The binder covers a patch of the Listeria exonuclease SbcC made of helical surface and an adjoining loop, where acidic side chains lie beside aromatic and other greasy ones.

Target sequence: MNNQDQNLEKQLMELGKEEKKLKEELNTLNWEFDQFSSLQEMLSDSEFSSTSILFGETFKAPRTQILASRIDEIYKNQQTDSTEQTEKYLNTFFGQLTAEQALVSKRLLHVQAEKEQIQNQSINPR

The binder is a 65-residue minibinder that meets this patch with two helices.

Starting sequence: SERKRLLLKMLKKLKKRADKLKAKFVKEMSTAPEKKREEVKEFYAKRFENVEEQIATVEKQLAKV

Backbone model:
Amino acid sequence: MNNQDQNLEKQLMELGKEEKKLKEELNTLNWEFDQFSSLQEMLSDSEFSSTSILFGETFKAPRTQILASRIDEIYKNQQTDSTEQTEKYLNTFFGQLTAEQALVSKRLLHVQAEKEQIQNQSINPR
Amino acid sequence: SERKRLLLKMLKKLKKRADKLKAKFVKEMSTAPEKKREEVKEFYAKRFENVEEQIATVEKQLAKV
């Protein structure tokens, strides 16, 4: 086995580690997004907009905790646009999560493509 | 009590969400190419796990009321 073959195997190992890391990151973001989607469904019912304390144990994702705290502050201040401000925060956090999901997905696809190209070189040297 | 009523309503919404996930899973499995079937199963397994955990949490809270 020459130095070129050893270098390709090292590249595949490092790409495999990066792929695993990105898959874990994407799984975490998908879990957080699903928690947010469930929370958004609850908050669309006006009976829940002032009961953020009920969500703390059910919605454990970090951004859902931040949102619950912000909703408590909005309603304690009794602002006339409380529903609009709540929806604005929801849309902002969904935008952040969607952008992060897209970025990680793009990086994952790139790593998978590089792995496949190197694997094709090893098995079928073209 | 008001807390119990809200928890029961929350539970109903979560169970409805679980039913929608089951319907989506069945539909996607019926149209998925064979090479993508395992990927679809893993995707929905995480979503089922999430909603079932949320239901269990609300049921635990209801038992305390």

All the structures and effects described here are computed, and none has been measured. Every mutation is made in the binder, and each mutant is compared with the working design, meaning the best one so far.

Is a mutant with R to Y at position 3 predicted to bind more strongly than the starting design, or more weakly? Much more weakly. The binder's R3, at the start of its first helix, rests against the target's L54. With tyrosine there, no reliable bound arrangement emerges. A rigid ring may fit poorly where a flexible chain lay, but that is only an inference.

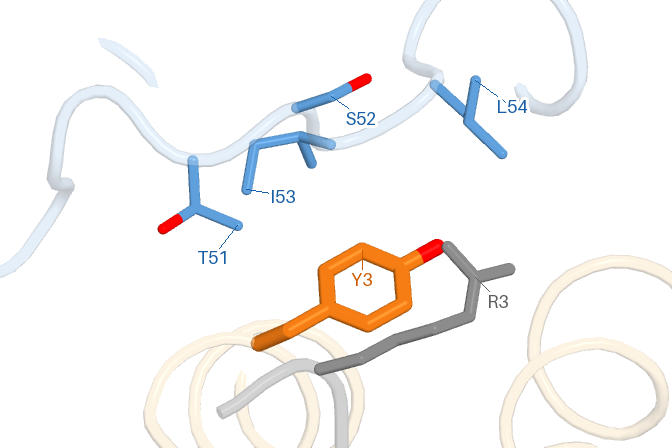
R to Y at position 3 near the target's T51, S52, I53 and L54, with the old side chain gray, the new one orange and target residues blue. Each close-up shows one of several predicted models, with close polar atoms joined by dashes; the text goes by what most predictions agree on, which may be fewer bonds.

Would N to L at position 50 be worth keeping? No, predicted binding falls sharply. In the second helix, the binder's N50 lies against the target's W31 and hydrogen bonds to both W31 and D34. Leucine is similar in size but has no polar group, and the mutant's placement is uncertain. This spot may prefer a polar side chain despite the aromatic neighbor.

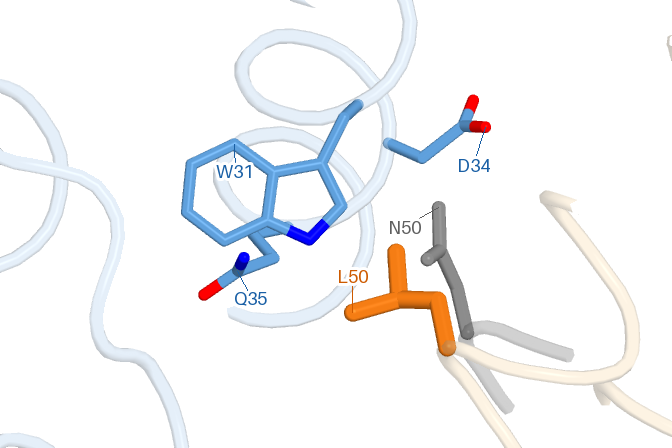
N to L at position 50, beside the target's W31, D34 and Q35.

Does a mutant with R to K at position 5 and Q to T at position 61 hold the target more tightly? Seemingly not; its modelled grip loosens. The binder's R5 forms a salt bridge with the target's E47, and its Q61 hydrogen bonds to the target's E57. Both replacements are shorter and might not reach as well, but with no dependable model of the complex, neither can be singled out.

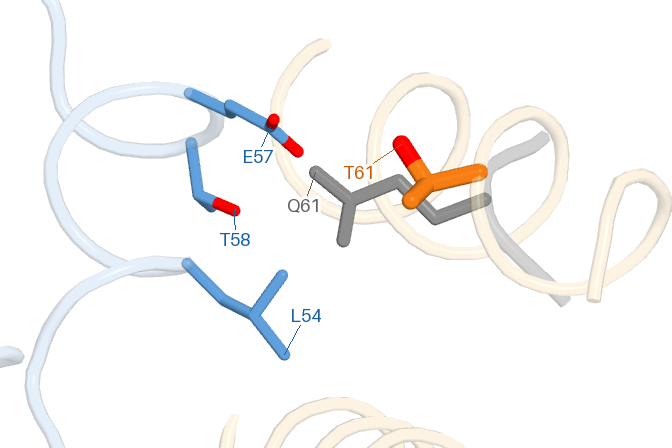
Q to T at position 61, with the target's L54, E57 and T58.

Is R to A at position 5 an improvement or a regression? A regression in predicted binding. Alanine has neither the charge nor the length to pair with the target's E47, and the complex is again uncertain. Since the lysine mutant also declines, arginine itself may matter, although that mutant carries a second change.

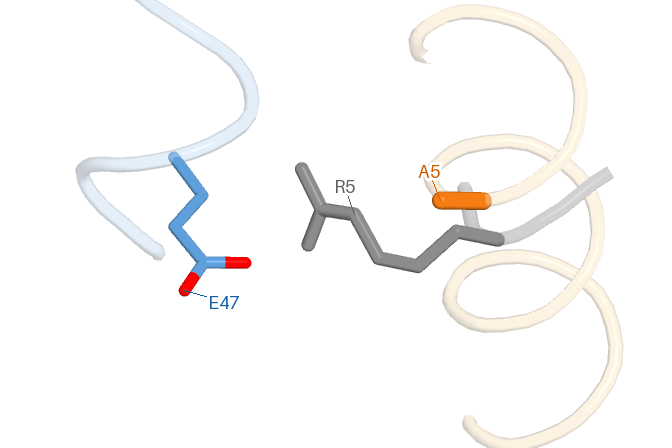
R to A at position 5, opposite the target's E47.

Should we expect a stronger or a weaker binder from K to H at position 9? A weaker one. The binder's K9 lays its chain on the target's F48 and forms salt bridges with D45 and E47. Histidine is shorter and mostly uncharged, so it probably cannot do both jobs, though the mutant gives no trustworthy structure to check.

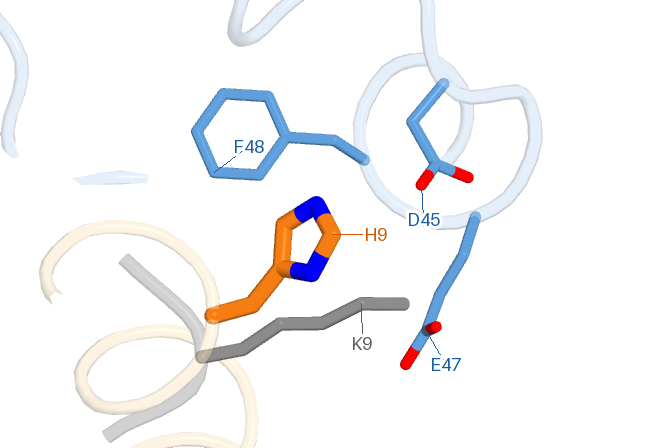
K to H at position 9, among the target's D45, E47 and F48.

Would adopting R to D at position 47 help binding? No, the prediction is a steep decline. The binder's R47, in the second helix, forms a salt bridge with the target's D34. Aspartate would set one negative charge near another, a plausible reason why the mutant finds no convincing position on the target.

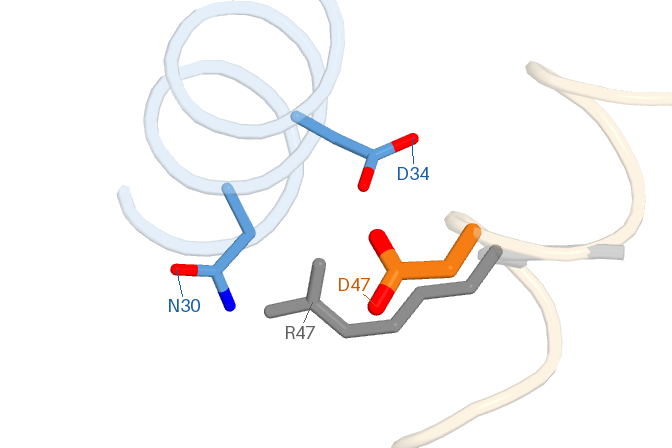
R to D at position 47 near the target's N30 and D34, with the mutant laid onto the earlier design's pose.

Does R to M at position 3 tighten the hold? Apparently not; the computed hold is looser. Methionine is flexible and greasy, and might seem a natural partner for the target's L54, yet the complex is unresolved. Ring bulk alone therefore cannot account for this position. Both replacements remove a positive charge, which may count near such an acidic surface.

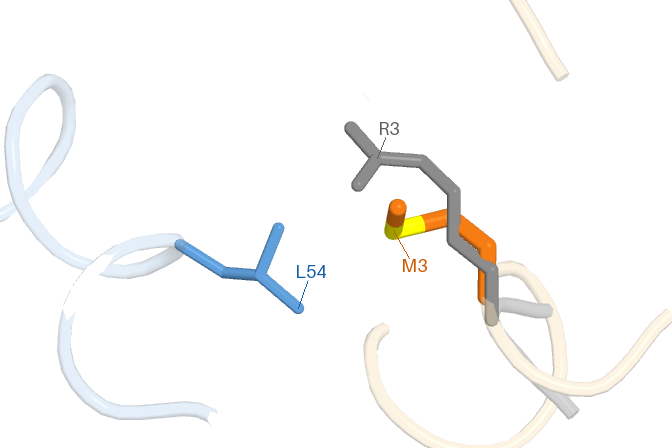
R to M at position 3, next to the target's L54.

Is F to Y at position 43 a step forward or back? Forward, with better predicted binding. The binder's F43, in the second helix, has no consistent contact with the target, whereas Y43 just grazes the target's N30. The added hydroxyl may suit that polar neighbor, but so faint a contact explains little, and the binder's L6 also loses touch with the target's T51. Y43 enters the working design.

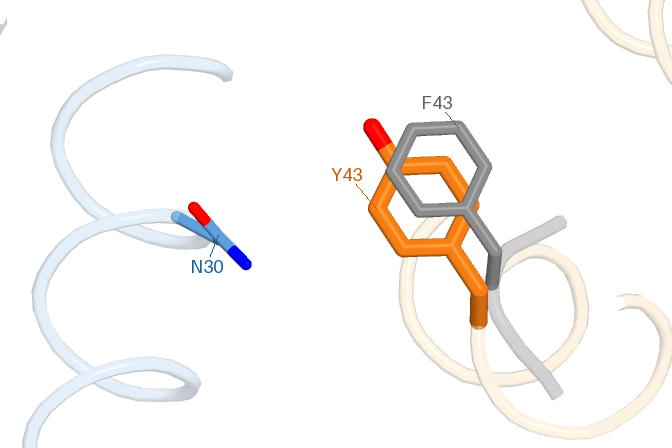
F to Y at position 43, near the target's N30.

Is the mutant with Q to R at position 61 a stronger or a weaker binder than this new working design? A weaker one, by prediction. The binder's Q61 now only brushes the target's L54, E57 and T58. Arginine forms a salt bridge with E57 and hydrogen bonds to T58 and the backbone of L54, while the binder's L7 comes away from L54. The contacts do not readily explain the decline, which shows that added polar bonds need not mean a better design.

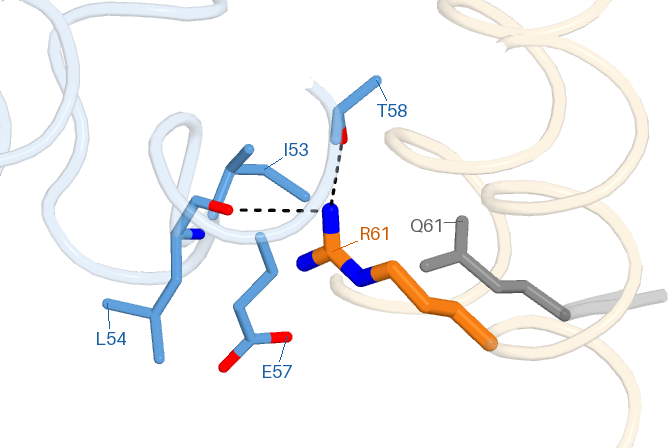
Q to R at position 61, with the target's I53, L54, E57 and T58.

Would V to Y at position 58, together with Q to H at position 61, be worth adopting? No, modelled binding drops a long way. The binder's V58 hardly reaches the target's T58, but tyrosine presses on both T58 and L54. H61 also meets the target's L54 and hydrogen bonds to E57. Meanwhile the binder's L6 loses the target's F48 and L54, and L7 loses L54. The new rings may gain their contacts at the first helix's expense.

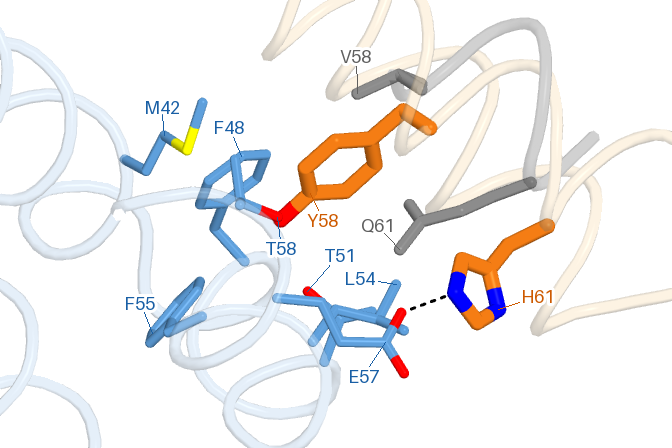
V to Y at position 58 and Q to H at position 61, with the target's F48, L54, E57 and T58.

Does pairing K to Y at position 13 with R to H at position 17 give a firmer grip? Seemingly yes, in the prediction. The binder's K13 lies on the target's M42, D45 and F48, with a salt bridge to D45. Tyrosine keeps those neighbors, adds E41 and hydrogen bonds to D45, so its ring and hydroxyl appear to suit this partly greasy, partly acidic spot. H17 gives up arginine's salt bridges to the target's D34 and E41 and its contact with S37 and S38, but rests on D34 and hydrogen bonds to it.

Elsewhere, the binder's K16 takes up a salt bridge with the target's E41 and its K35 forms one with E116, while its N50 loses the hydrogen bonds to W31 and D34. Neither mutation can be credited alone, and both join the working design.

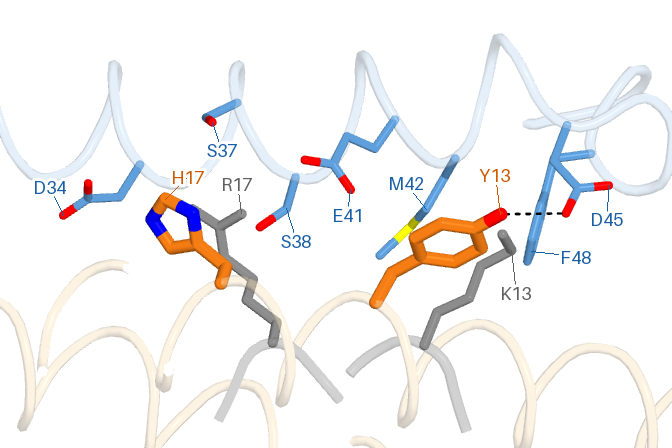
K to Y at position 13 and R to H at position 17, along the target's D34, E41, M42, D45 and F48.

Is Y to Q at position 13, combined with E to Y at position 53, an improvement or a regression? A large predicted regression. Glutamine removes the ring that covers the target's E41, M42, D45 and F48, while the binder's E53 has no regular partner to lose. That casts suspicion on position 13, but the mutant cannot be placed with confidence and the new tyrosine could also be responsible.

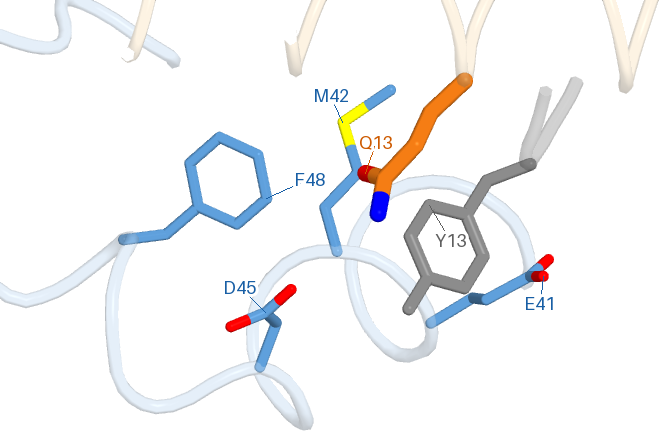
Y to Q at position 13, facing the target's E41, M42, D45 and F48.

Do E to T at position 39 and Q to S at position 54 make a stronger binder or a weaker one? A far weaker one, as computed. The binder's E39 hydrogen bonds to the target's Q112, which threonine scarcely reaches. The binder's Q54 lies against the target's Q35 and T58 and bonds to the T58 backbone, whereas serine touches F59 instead. The binder's L6 and K9 also lose the target's F48. Either shortened side chain could lie behind the decline.

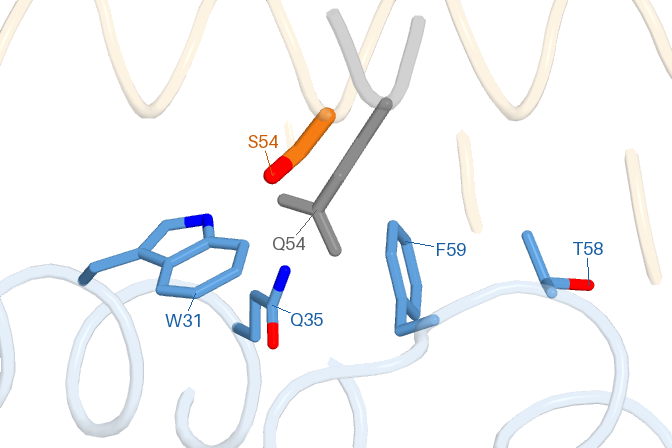
Q to S at position 54, among the target's W31, Q35, T58 and F59.

Would M to A at position 10, with E to K at position 39, be worth carrying forward? No, predicted binding declines. The binder's M10 nestles among the target's M42, L54, F55 and T58, and alanine keeps only M42, probably leaving this greasy hollow underfilled. K39 makes only a glancing contact with the target's Q112, where glutamate has a hydrogen bond. Both losses are plausible causes.

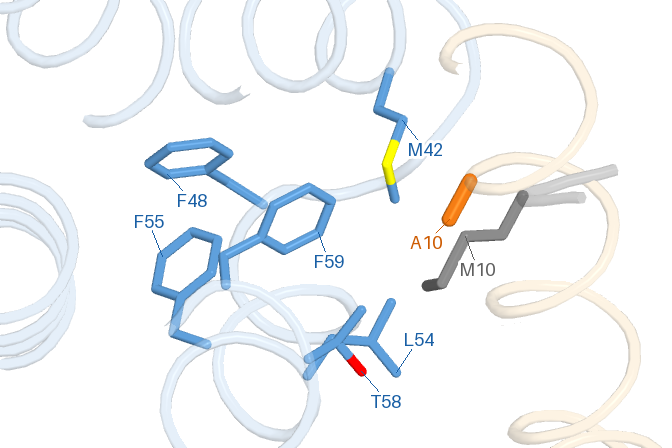
M to A at position 10, with the target's M42, F48, L54, F55 and T58.

Does N to V at position 50 hold the target more tightly? Seemingly not; the modelled grip is far looser. By now the binder's N50 simply rests on the target's W31, and valine keeps that contact and adds K60. However, the binder's H17 loses its hydrogen bond to the target's D34, and its K35 loses the salt bridge to E116. As with leucine, a nonpolar replacement does badly, perhaps by shifting how the binder sits.

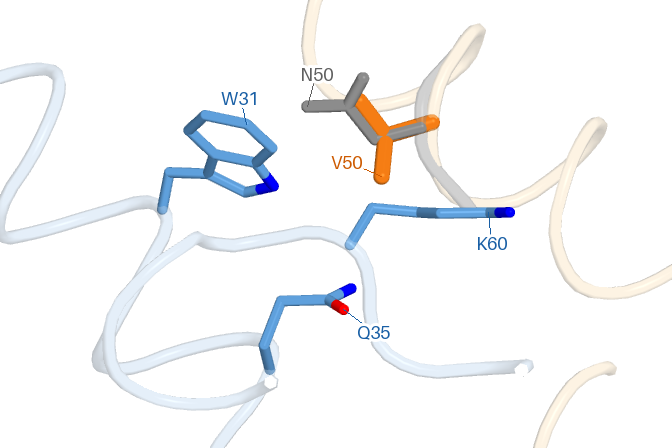
N to V at position 50 near the target's W31, Q35 and K60, with the old binder laid onto the new pose.

Is Q to T at position 54 a gain or a loss? A gain in predicted binding. Threonine gives up glutamine's contacts with the target's T58, but hydrogen bonds to Q35 and leans on F59. The binder's L6 and M10 trade the target's L54 for I53, which L7 also meets. A hydroxyl and a methyl group seem well matched to one polar and one aromatic neighbor. Serine lacks that methyl, though its companion mutation clouds the comparison. T54 goes into the working design.

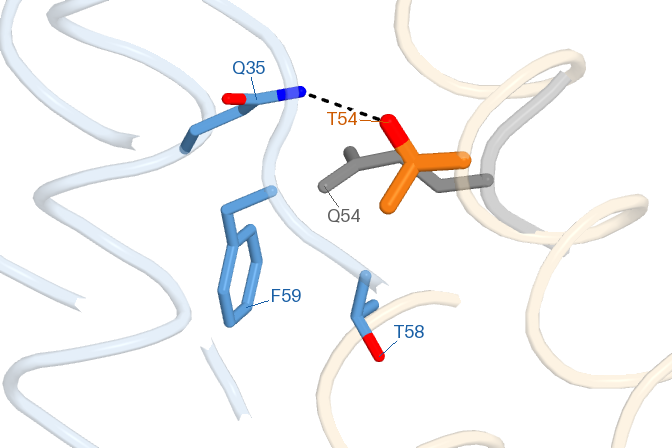
Q to T at position 54, beside the target's Q35, T58 and F59.

Is a mutant with M to F at position 10 and H to A at position 17 expected to bind more strongly or more weakly? Much more weakly. Phenylalanine keeps the target's M42 and T58 and reaches S38, L54 and F59, but loses methionine's contacts with F48, I53 and F55. The binder's L6 and L7 also leave I53. A17 drops the hydrogen bond to the target's D34 and only skims S38. A stiff ring may fit the hollow poorly, but its effect cannot be separated from the loss of histidine.

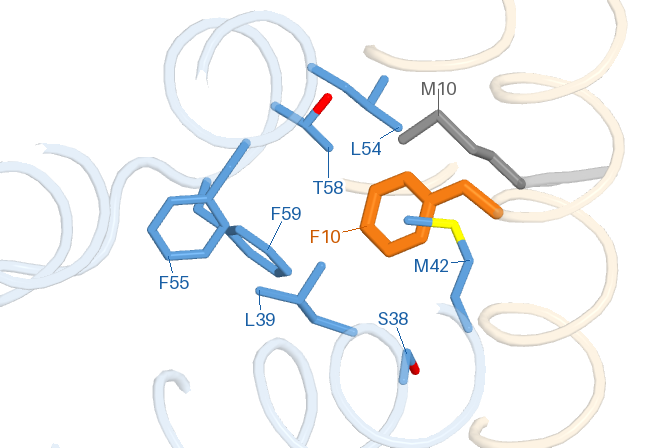
M to F at position 10, among the target's S38, M42, L54, F55, T58 and F59.

The best design overall carries K to Y at position 13, R to H at position 17, F to Y at position 43 and Q to T at position 54. Its modelled interface is confident, and it is predicted to bind far better than the starting design.

Final sequence: SERKRLLLKMLKYLKKHADKLKAKFVKEMSTAPEKKREEVKEYYAKRFENVEETIATVEKQLAKV

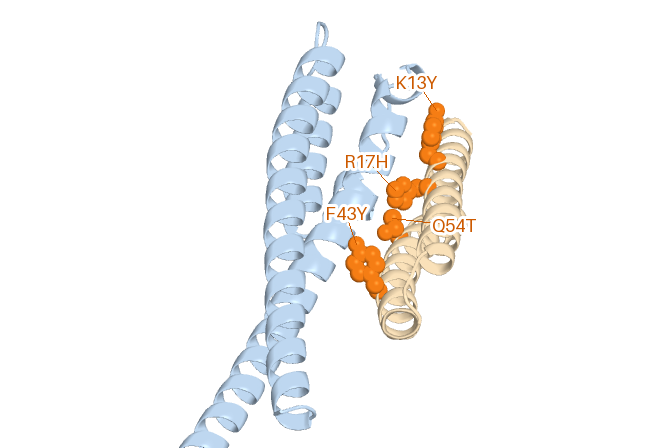
The whole final complex, with the target pale blue, the binder pale orange and the side chains that differ from the start as orange spheres.

For this target, the predictions favor a greasy center bordered by positive and polar side chains. On the binder's first helix, L6, L7 and a flexible M10 together cover the target's M42, F48, I53 and F55. Long positive side chains at binder positions 5, 9, 16 and 20 meet the target's E47, D45 and E41. Tyrosine at 13 spans the greasy and acidic parts, and is favored as a pair with histidine at 17, which bonds to the target's D34.

On the second helix, the favored residues are arginine at 47 for the target's D34, asparagine at 50 beside W31 and N27, and threonine at 54 between Q35 and F59. Tyrosine at 43 ends up against the target's L26 and hydrogen bonded to N30. Glutamate at 39, facing the target's Q112, is also retained, although it is only ever changed alongside another position.

The predictions argue against removing the positive charge at binder positions 3, 5 or 9, reversing it at 47, or making position 50 nonpolar. They also disfavor arginine at 61 and, less certainly because the mutations come in pairs, rings at 58 and 61 or a much smaller or stiffer residue at 10. New contacts are best judged together with what the rest of the interface gives up.